# Fitting two helices to a BTB domain-containing protein

How does a small protein grip a surface that mixes oily side chains, charged groups and exposed backbone? It has to cover the nonpolar parts without crowding them or stranding a polar group away from water. That is the problem posed by our target, a BTB domain-containing protein from Panagrolaimus, and we approach it with a 72-residue helical minibinder. All structures and binding effects here are computed, not measured.

Target sequence: MFESNMKEAKENQMFITDFSHEIVEAAIKLCYHQNLTPSTLSVDNKMLLLLFFDKYDIQHPKEYIENLLIKEITSLNVCKLSNCAVVTNAKNLRQHCSNFLQQCLKAFVPISDFDNLDKDFAVHLLKNSFHHVSKTI

Starting binder: NKSEEEEELAELLFMILEELLEVIKEGKGSEKDGIVQLLNVIRKLVRGLEDEEVKKKFEKKADEIFEIIKKQ

In silico complex, binder last:
Amino acid sequence: MFESNMKEAKENQMFITDFSHEIVEAAIKLCYHQNLTPSTLSVDNKMLLLLFFDKYDIQHPKEYIENLLIKEITSLNVCKLSNCAVVTNAKNLRQHCSNFLQQCLKAFVPISDFDNLDKDFAVHLLKNSFHHVSKTI
Amino acid sequence: NKSEEEEELAELLFMILEELLEVIKEGKGSEKDGIVQLLNVIRKLVRGLEDEEVKKKFEKKADEIFEIIKKQ
Repeated sequence: MFESNMKEAKENQMFITDFSHEIVEAAIKLCYHQNLTPSTLSVDNKMLLLLFFDKYDIQHPKEYIENLLIKEITSLNVCKLSNCAVVTNAKNLRQHCSNFLQQCLKAFVPISDFDNLDKDFAVHLLKNSFHHVSKTI
Repeated sequence: NKSEEEEELAELLFMILEELLEVIKEGKGSEKDGIVQLLNVIRKLVRGLEDEEVKKKFEKKADEIFEIIKKQ
């Protein structure tokens, strides 16, 4: 009984220490104050906020950050954003990243860190980009 | 089923190689860097397959594409 309570306390501290005080403070401010300037946060910090809101199952701020990230997709960050969308189950961001990547592939535009893309995501991306899935209707 | 999934993946990757070969033969040099990058991603996916005959066929086709790129 006492050991179980101590384990829970350690796990809660690990969850808290997974995110910096700056990220936790920004997350709380987003939950209660919409006057934060989220557009000035780095893409990396926005991805950390997305992870935070997914981990604690806070959907409205999660969708808000997801929509901000969609506006910041570039050929330099799209693979990192795609991997983040997979891990966080951010389906709207995932779809926008997939669409962006498909256009890059059709134009043979070089994509930064393309070889680091999540394997399953990459396979589905290739299927959709080269129309092999559409043959099955 | 891993074997069925690997066959489907191999089929997809070779179809993409054939499309890349067509693009390269048309002489659209501006796509060169994107094609090389895509070939390298496909190579990484092929390395994850267990079928050594598939891997050998891939390298042969990829070498053909790279040789055409070098001549451009």

Mutations are always in the binder, and residues numbered above 100 always belong to the target. Each round modifies the best design so far, the incumbent, and is judged against it.

## Round 1: position 19

Q: Is E to Y at position 19 predicted to improve on the starting design?

A: Yes, and it becomes the incumbent. On the binder's first helix, E19 rests against F130. Tyrosine keeps that contact and reaches V133, while M15 picks up S134. An uncharged side chain plausibly suits this oily patch better than a carboxylate.

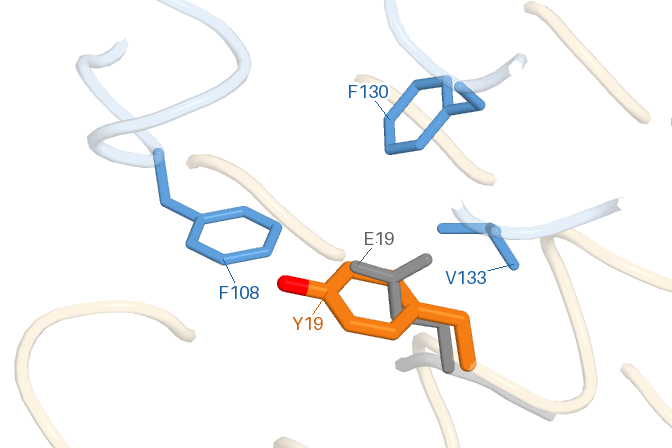
E to Y at position 19 near F108, F130 and V133, with the old side chain gray, the new one orange and target residues blue. Here and below, any dashes link polar atoms that lie close in one sampled model; the discussion ignores those that don't recur across predictions.

## Round 2: position 44

Q: Does K to R at position 44 improve predicted binding?

A: No, it is on a par, so lysine stays. From the second helix, K44 hydrogen-bonds to the backbone of D115. Arginine also bonds to the L117 backbone, but exposed hydrogen bonds compete with water and may be worth little.

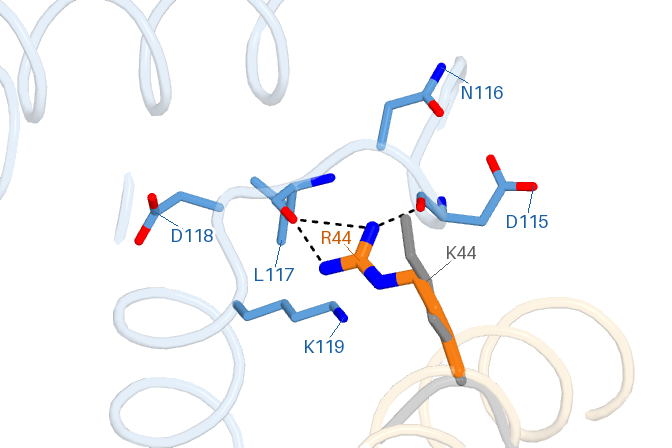
K to R at position 44, beside D115, L117 and K119.

## Round 3: position 20

Q: How does L to Y at position 20 stack up against the incumbent?

A: Far behind in predicted binding. L20 lies against F108, and tyrosine touches F130 as well. However, Y19 loses V133, I35 loses F108 and Q37 loses P110, suggesting that the larger ring pushes its neighbors out of place.

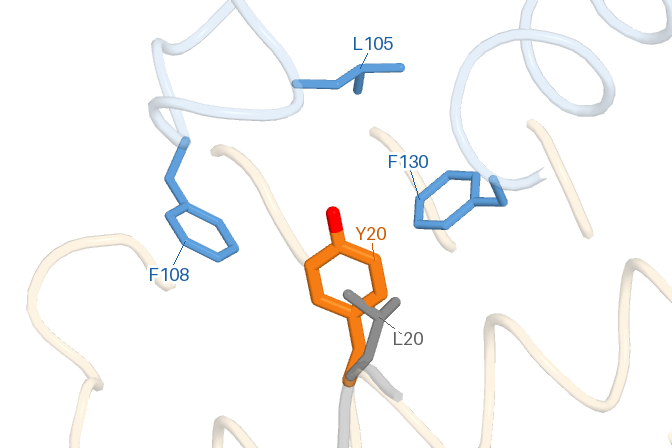
L to Y at position 20, with L105, F108 and F130.

## Round 4: position 37

Q: Does Q to I at position 37 gain or lose affinity?

A: It is predicted to lose a great deal. Q37 nestles against P110, I111 and F114 and hydrogen-bonds to the I111 backbone. Isoleucine keeps only P110 and F114, and L12 slips off L126. With no amide to offer, it probably leaves the loop's backbone without a partner.

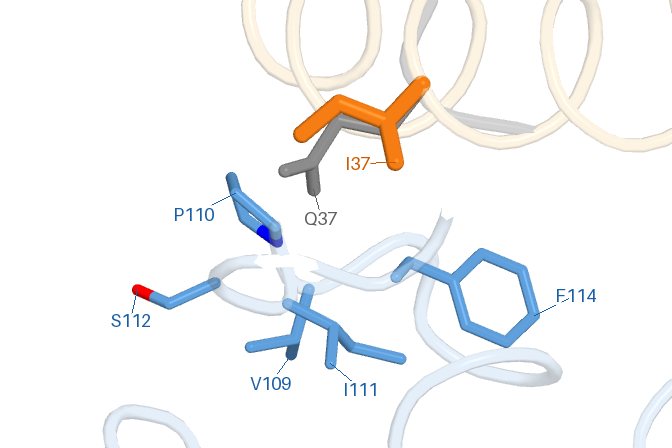
Q to I at position 37, with P110, I111 and F114.

## Round 5: position 19

Q: Is Y to Q at position 19 likely to hurt the interaction?

A: No, predicted binding holds steady, and we keep tyrosine. Glutamine gives up V133 and only grazes F130 and H131, while M15 shifts from S134 to F130. Perhaps round 1 owes more to removing glutamate's charge than to adding a ring.

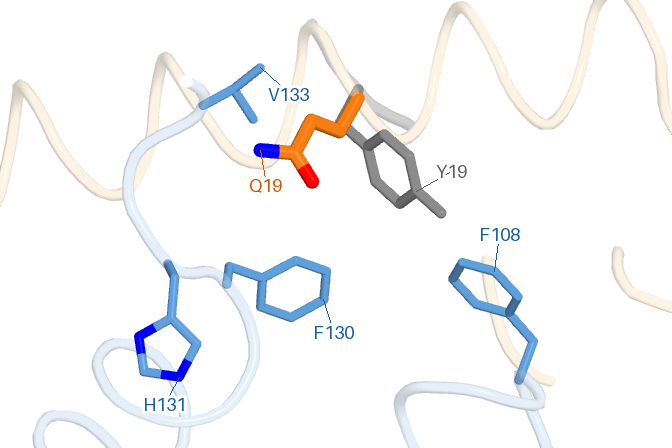
Y to Q at position 19, near F130, H131 and V133.

## Round 6: positions 34 and 45

Q: Are G to D at position 34 and L to Y at position 45 together an improvement?

A: No, they are a large predicted step backward, and no reliable bound arrangement emerges. In the incumbent, G34 skims F108 and L45 sits against K119 and V123. A charge beside F108 or a bulky ring at 45 could each be disruptive, and we cannot separate them.

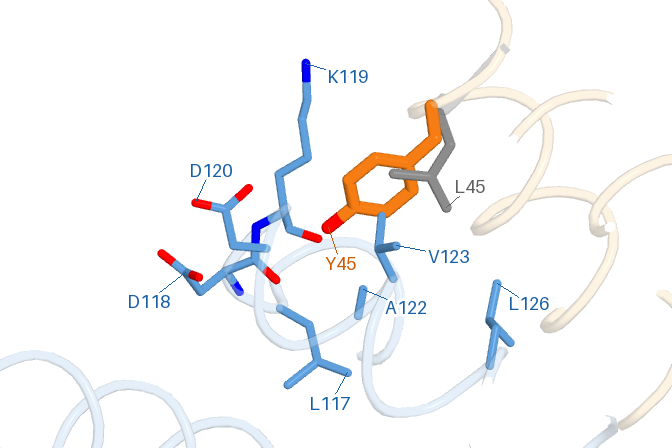
L to Y at position 45, laid onto the earlier design's pose near K119, A122 and V123.

## Round 7: positions 38 and 41

Q: Does binding improve with L to I at position 38 and V to I at position 41?

A: Yes, it is predicted to, and both mutations enter the incumbent. Position 38 keeps F130 and trades F114 for L105 and F108. Position 41 keeps F114 and trades D115 for A122. Q37 gains a hydrogen bond to the V109 backbone, though L12 loses L126. The pair seems to fit the nonpolar surface more snugly, but neither can take sole credit.

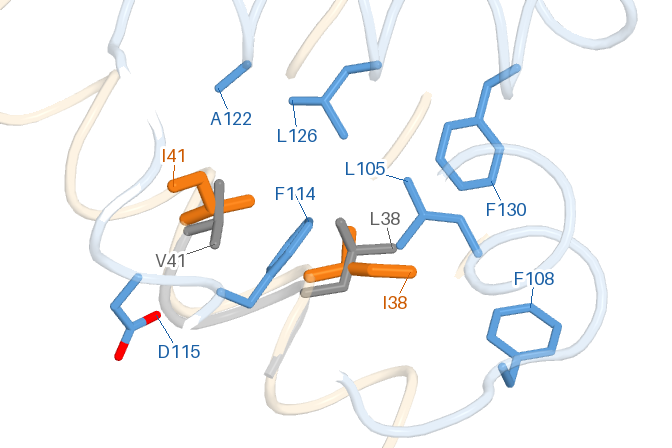
L to I at position 38 and V to I at position 41, among L105, F108, F114, A122 and F130.

## Round 8: position 15

Q: Where does M to K at position 15 stand against the incumbent?

A: Roughly level in the prediction, so methionine stays. M15 here touches S134 and I137, whereas lysine touches V133 and I137. Its hydrocarbon stem can presumably stand in for methionine while its charge stays in water.

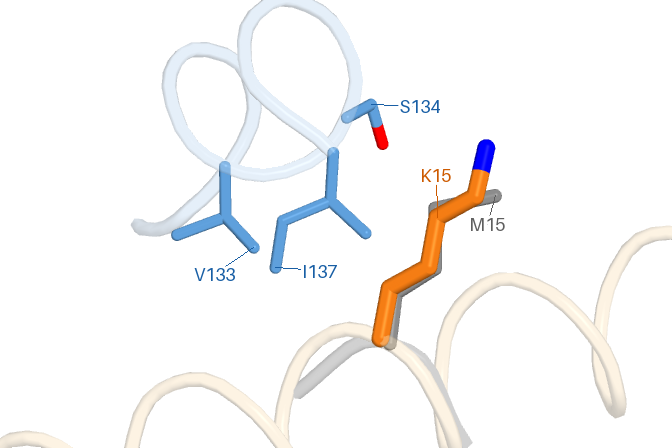
M to K at position 15, with V133, S134 and I137.

## Round 9: position 44

Q: With both new isoleucines in place, does K to R at position 44 gain or lose affinity?

A: Neither, by prediction. Arginine again adds the L117 backbone to lysine's D115 bond. It also leans on K119, bringing two positive charges together, which may offset any benefit.

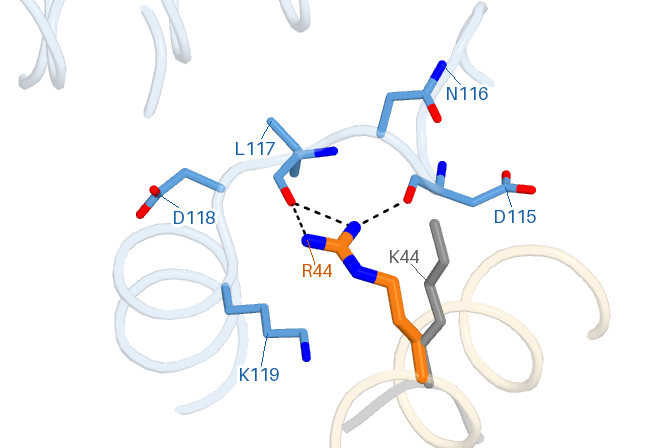
K to R at position 44, with D115, L117 and K119.

## Round 10: position 13

Q: Is L to Y at position 13 likely to hurt?

A: No, it is predicted to help, and it joins the incumbent. L13 only brushes L126, and tyrosine only brushes V123 and L126. Elsewhere, M15 gains V133 and L9 loses V123. These small shifts do not explain the gain.

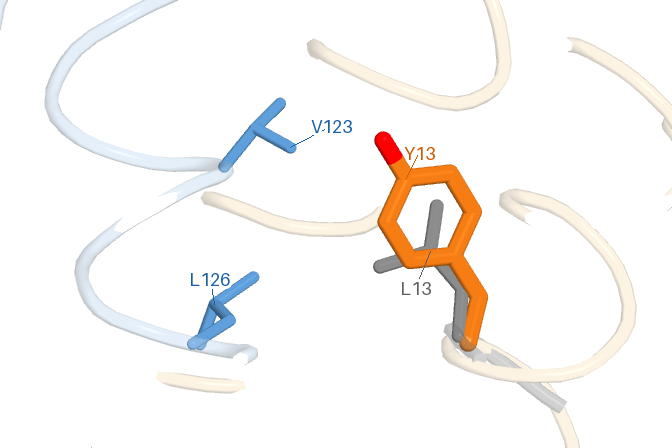
L to Y at position 13, near V123 and L126.

## Round 11: position 31

Q: Is E to L at position 31 a predicted improvement?

A: No, it is roughly equal, and glutamate stays. Both side chains lie against F108, which Y19 also reaches in the variant. Glutamate's methylene groups may already supply all the nonpolar contact that is useful here.

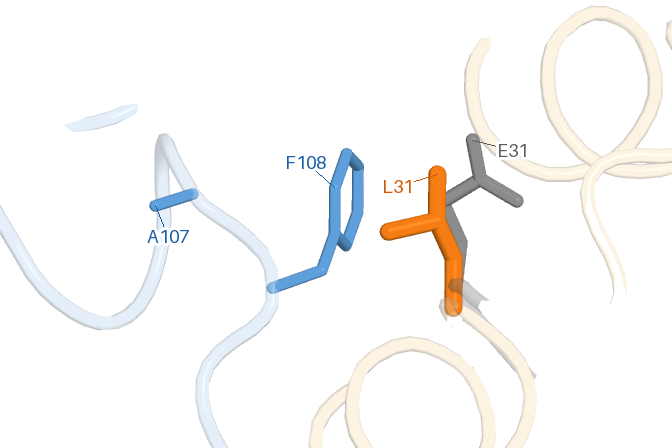
E to L at position 31, beside A107 and F108.

## Round 12: position 16

Q: Does I to M at position 16 improve binding?

A: No, predicted binding falls sharply. I16 spans L126 and F130, but methionine keeps only F130, and Q37 loses its bond to V109. Both side chains are hydrophobic, so the likely difference is shape: branched isoleucine fills a space that the flexible, linear chain does not.

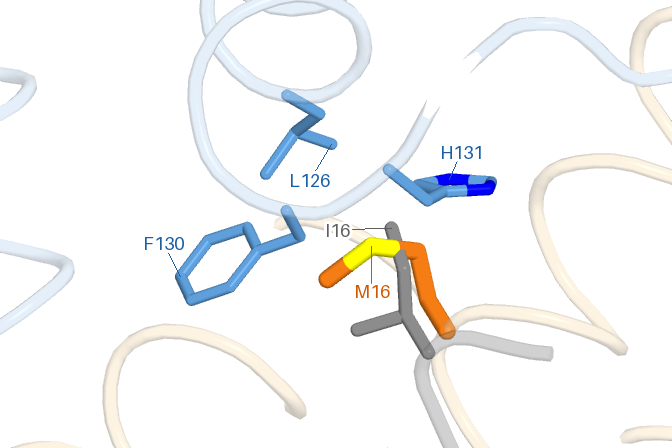
I to M at position 16, with L126, F130 and H131.

## Round 13: position 44

Q: Now that Y13 is present, how does K to R at position 44 compare?

A: Roughly level again in predicted binding, so K44 remains. Arginine bonds to the backbones of D115 and L117 and presses close to positively charged K119. Lysine's bond to D115 appears to be enough.

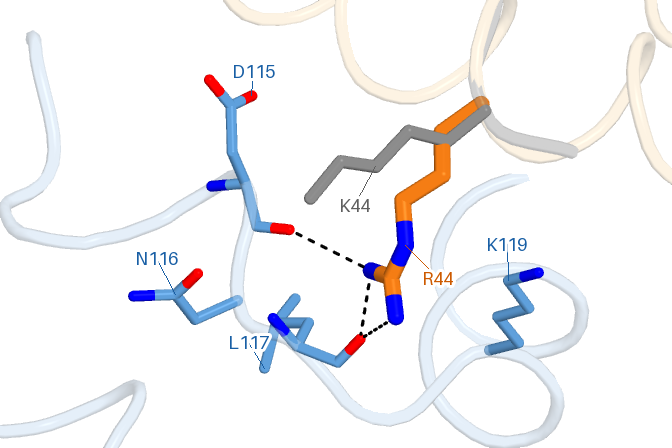
K to R at position 44, alongside D115, L117 and K119.

## Round 14: position 15

Q: Does M to F at position 15 gain or lose affinity?

A: Neither; predicted affinity is about unchanged, and the incumbent stands. The ring leaves methionine's partners, V133 and S134, for F130, H131 and H132. L12 gains H132 while I38 loses F130, so contacts seem to be redistributed without net benefit.

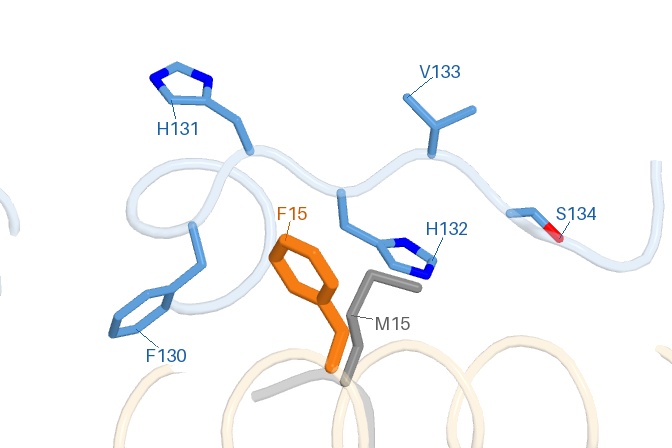
M to F at position 15, with target residues F130 through S134.

## Round 15: positions 37 and 41

Q: Are Q to A at position 37 and I to F at position 41 likely to hurt?

A: Yes, predicted binding declines. Alanine keeps only P110, surrendering I111, F114 and both backbone hydrogen bonds. Phenylalanine keeps F114 and A122 and swaps D115 for L126. L45 loses K119 and V123, although L9, Y19 and D33 gain contacts. Losing the amide fits round 4, but crowding at 41 may contribute too.

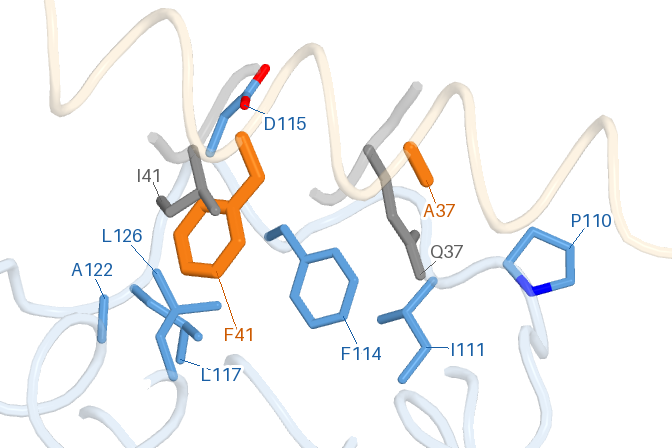
Q to A at position 37 and I to F at position 41, with P110, I111, F114, A122 and L126.

## Round 16: positions 13 and 15

Q: Do Y to F at position 13 and M to T at position 15 improve on the incumbent?

A: No, the prediction is roughly equal, and neither is kept. F13 grazes only L126, T15 has just a light touch on V133 and S134, and L9 regains V123. Unless the effects cancel, neither tyrosine's hydroxyl nor methionine's length matters much.

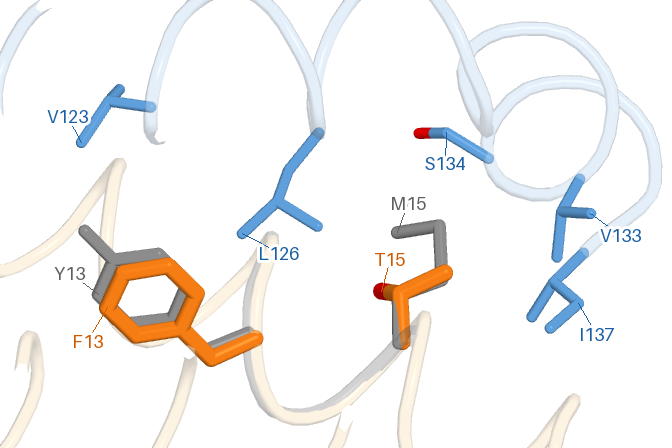
Y to F at position 13 and M to T at position 15, near V123, L126, V133 and S134.

## Round 17: positions 33 and 41

Q: Is binding better with D to V at position 33 and I to V at position 41?

A: No, it is predicted to be on a par, so neither is adopted. V33 settles against P110, which aspartate only skims. V41 holds F114 but lets go of D115 and A122, and Q37 loses its V109 bond. Either the gain and losses balance, or these contacts count for little.

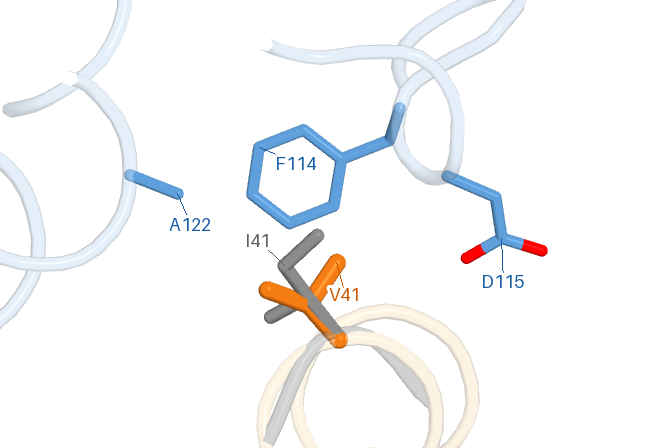
I to V at position 41, with F114, D115 and A122.

## Round 18: position 12

Q: How does L to V at position 12 stack up?

A: Roughly level in predicted binding, and leucine stays. L12 rests on K127, which the shorter valine scarcely reaches, while I41 picks up L126. The K127 contact looks dispensable.

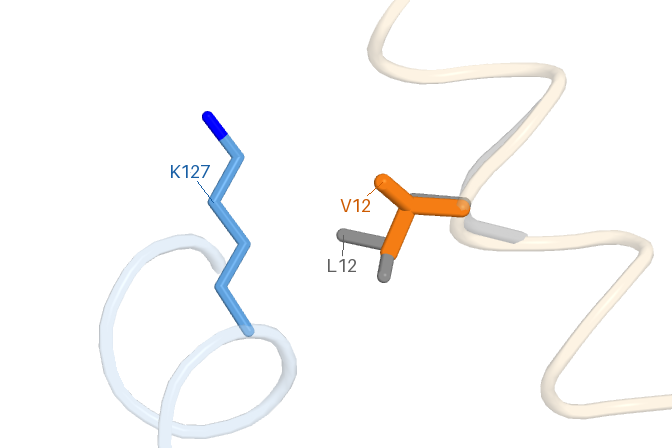
L to V at position 12, beside K127.

## What this target wants

The best design is the one from round 10, predicted to bind far better than the start, with a confidently modelled interface. It carries L to Y at position 13, E to Y at position 19, L to I at position 38 and V to I at position 41.

Final binder: NKSEEEEELAELYFMILEYLLEVIKEGKGSEKDGIVQILNIIRKLVRGLEDEEVKKKFEKKADEIFEIIKKQ

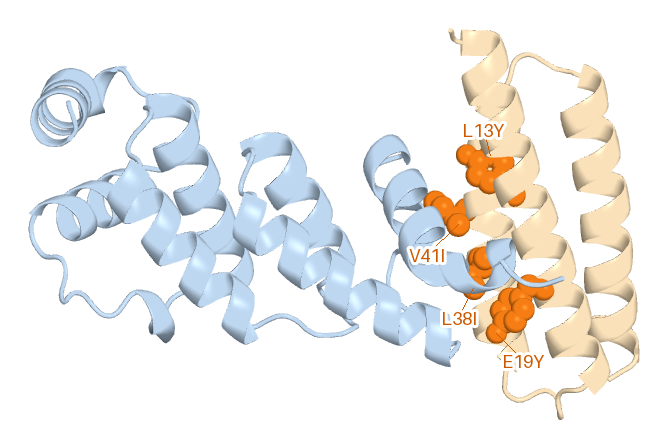
The final complex, with the target pale blue, the binder pale orange and side chains that differ from the start as orange spheres.

The predictions favor a closely fitted aliphatic core: I16 against L126 and F130, L20 with V23 and I35 around F108, and I38 with I41 across L105, F108, F114, A122 and F130. Beside it, they favor glutamine at 37, whose amide can bond to the loop backbone at I111. L45 covers K119 and V123, and lysine or arginine serves equally at 44.

Toward the rim, the predictions prefer an uncharged residue at 19 and an aromatic one at 13, the latter for unclear reasons. Positions 12, 15 and 31 tolerate the substitutions tried.

They argue against tyrosine at 20, methionine at 16 and isoleucine at 37, and against two pairings: aspartate at 34 with tyrosine at 45, and alanine at 37 with phenylalanine at 41. On this surface, the predictions reward fit over added bulk or hydrophobicity.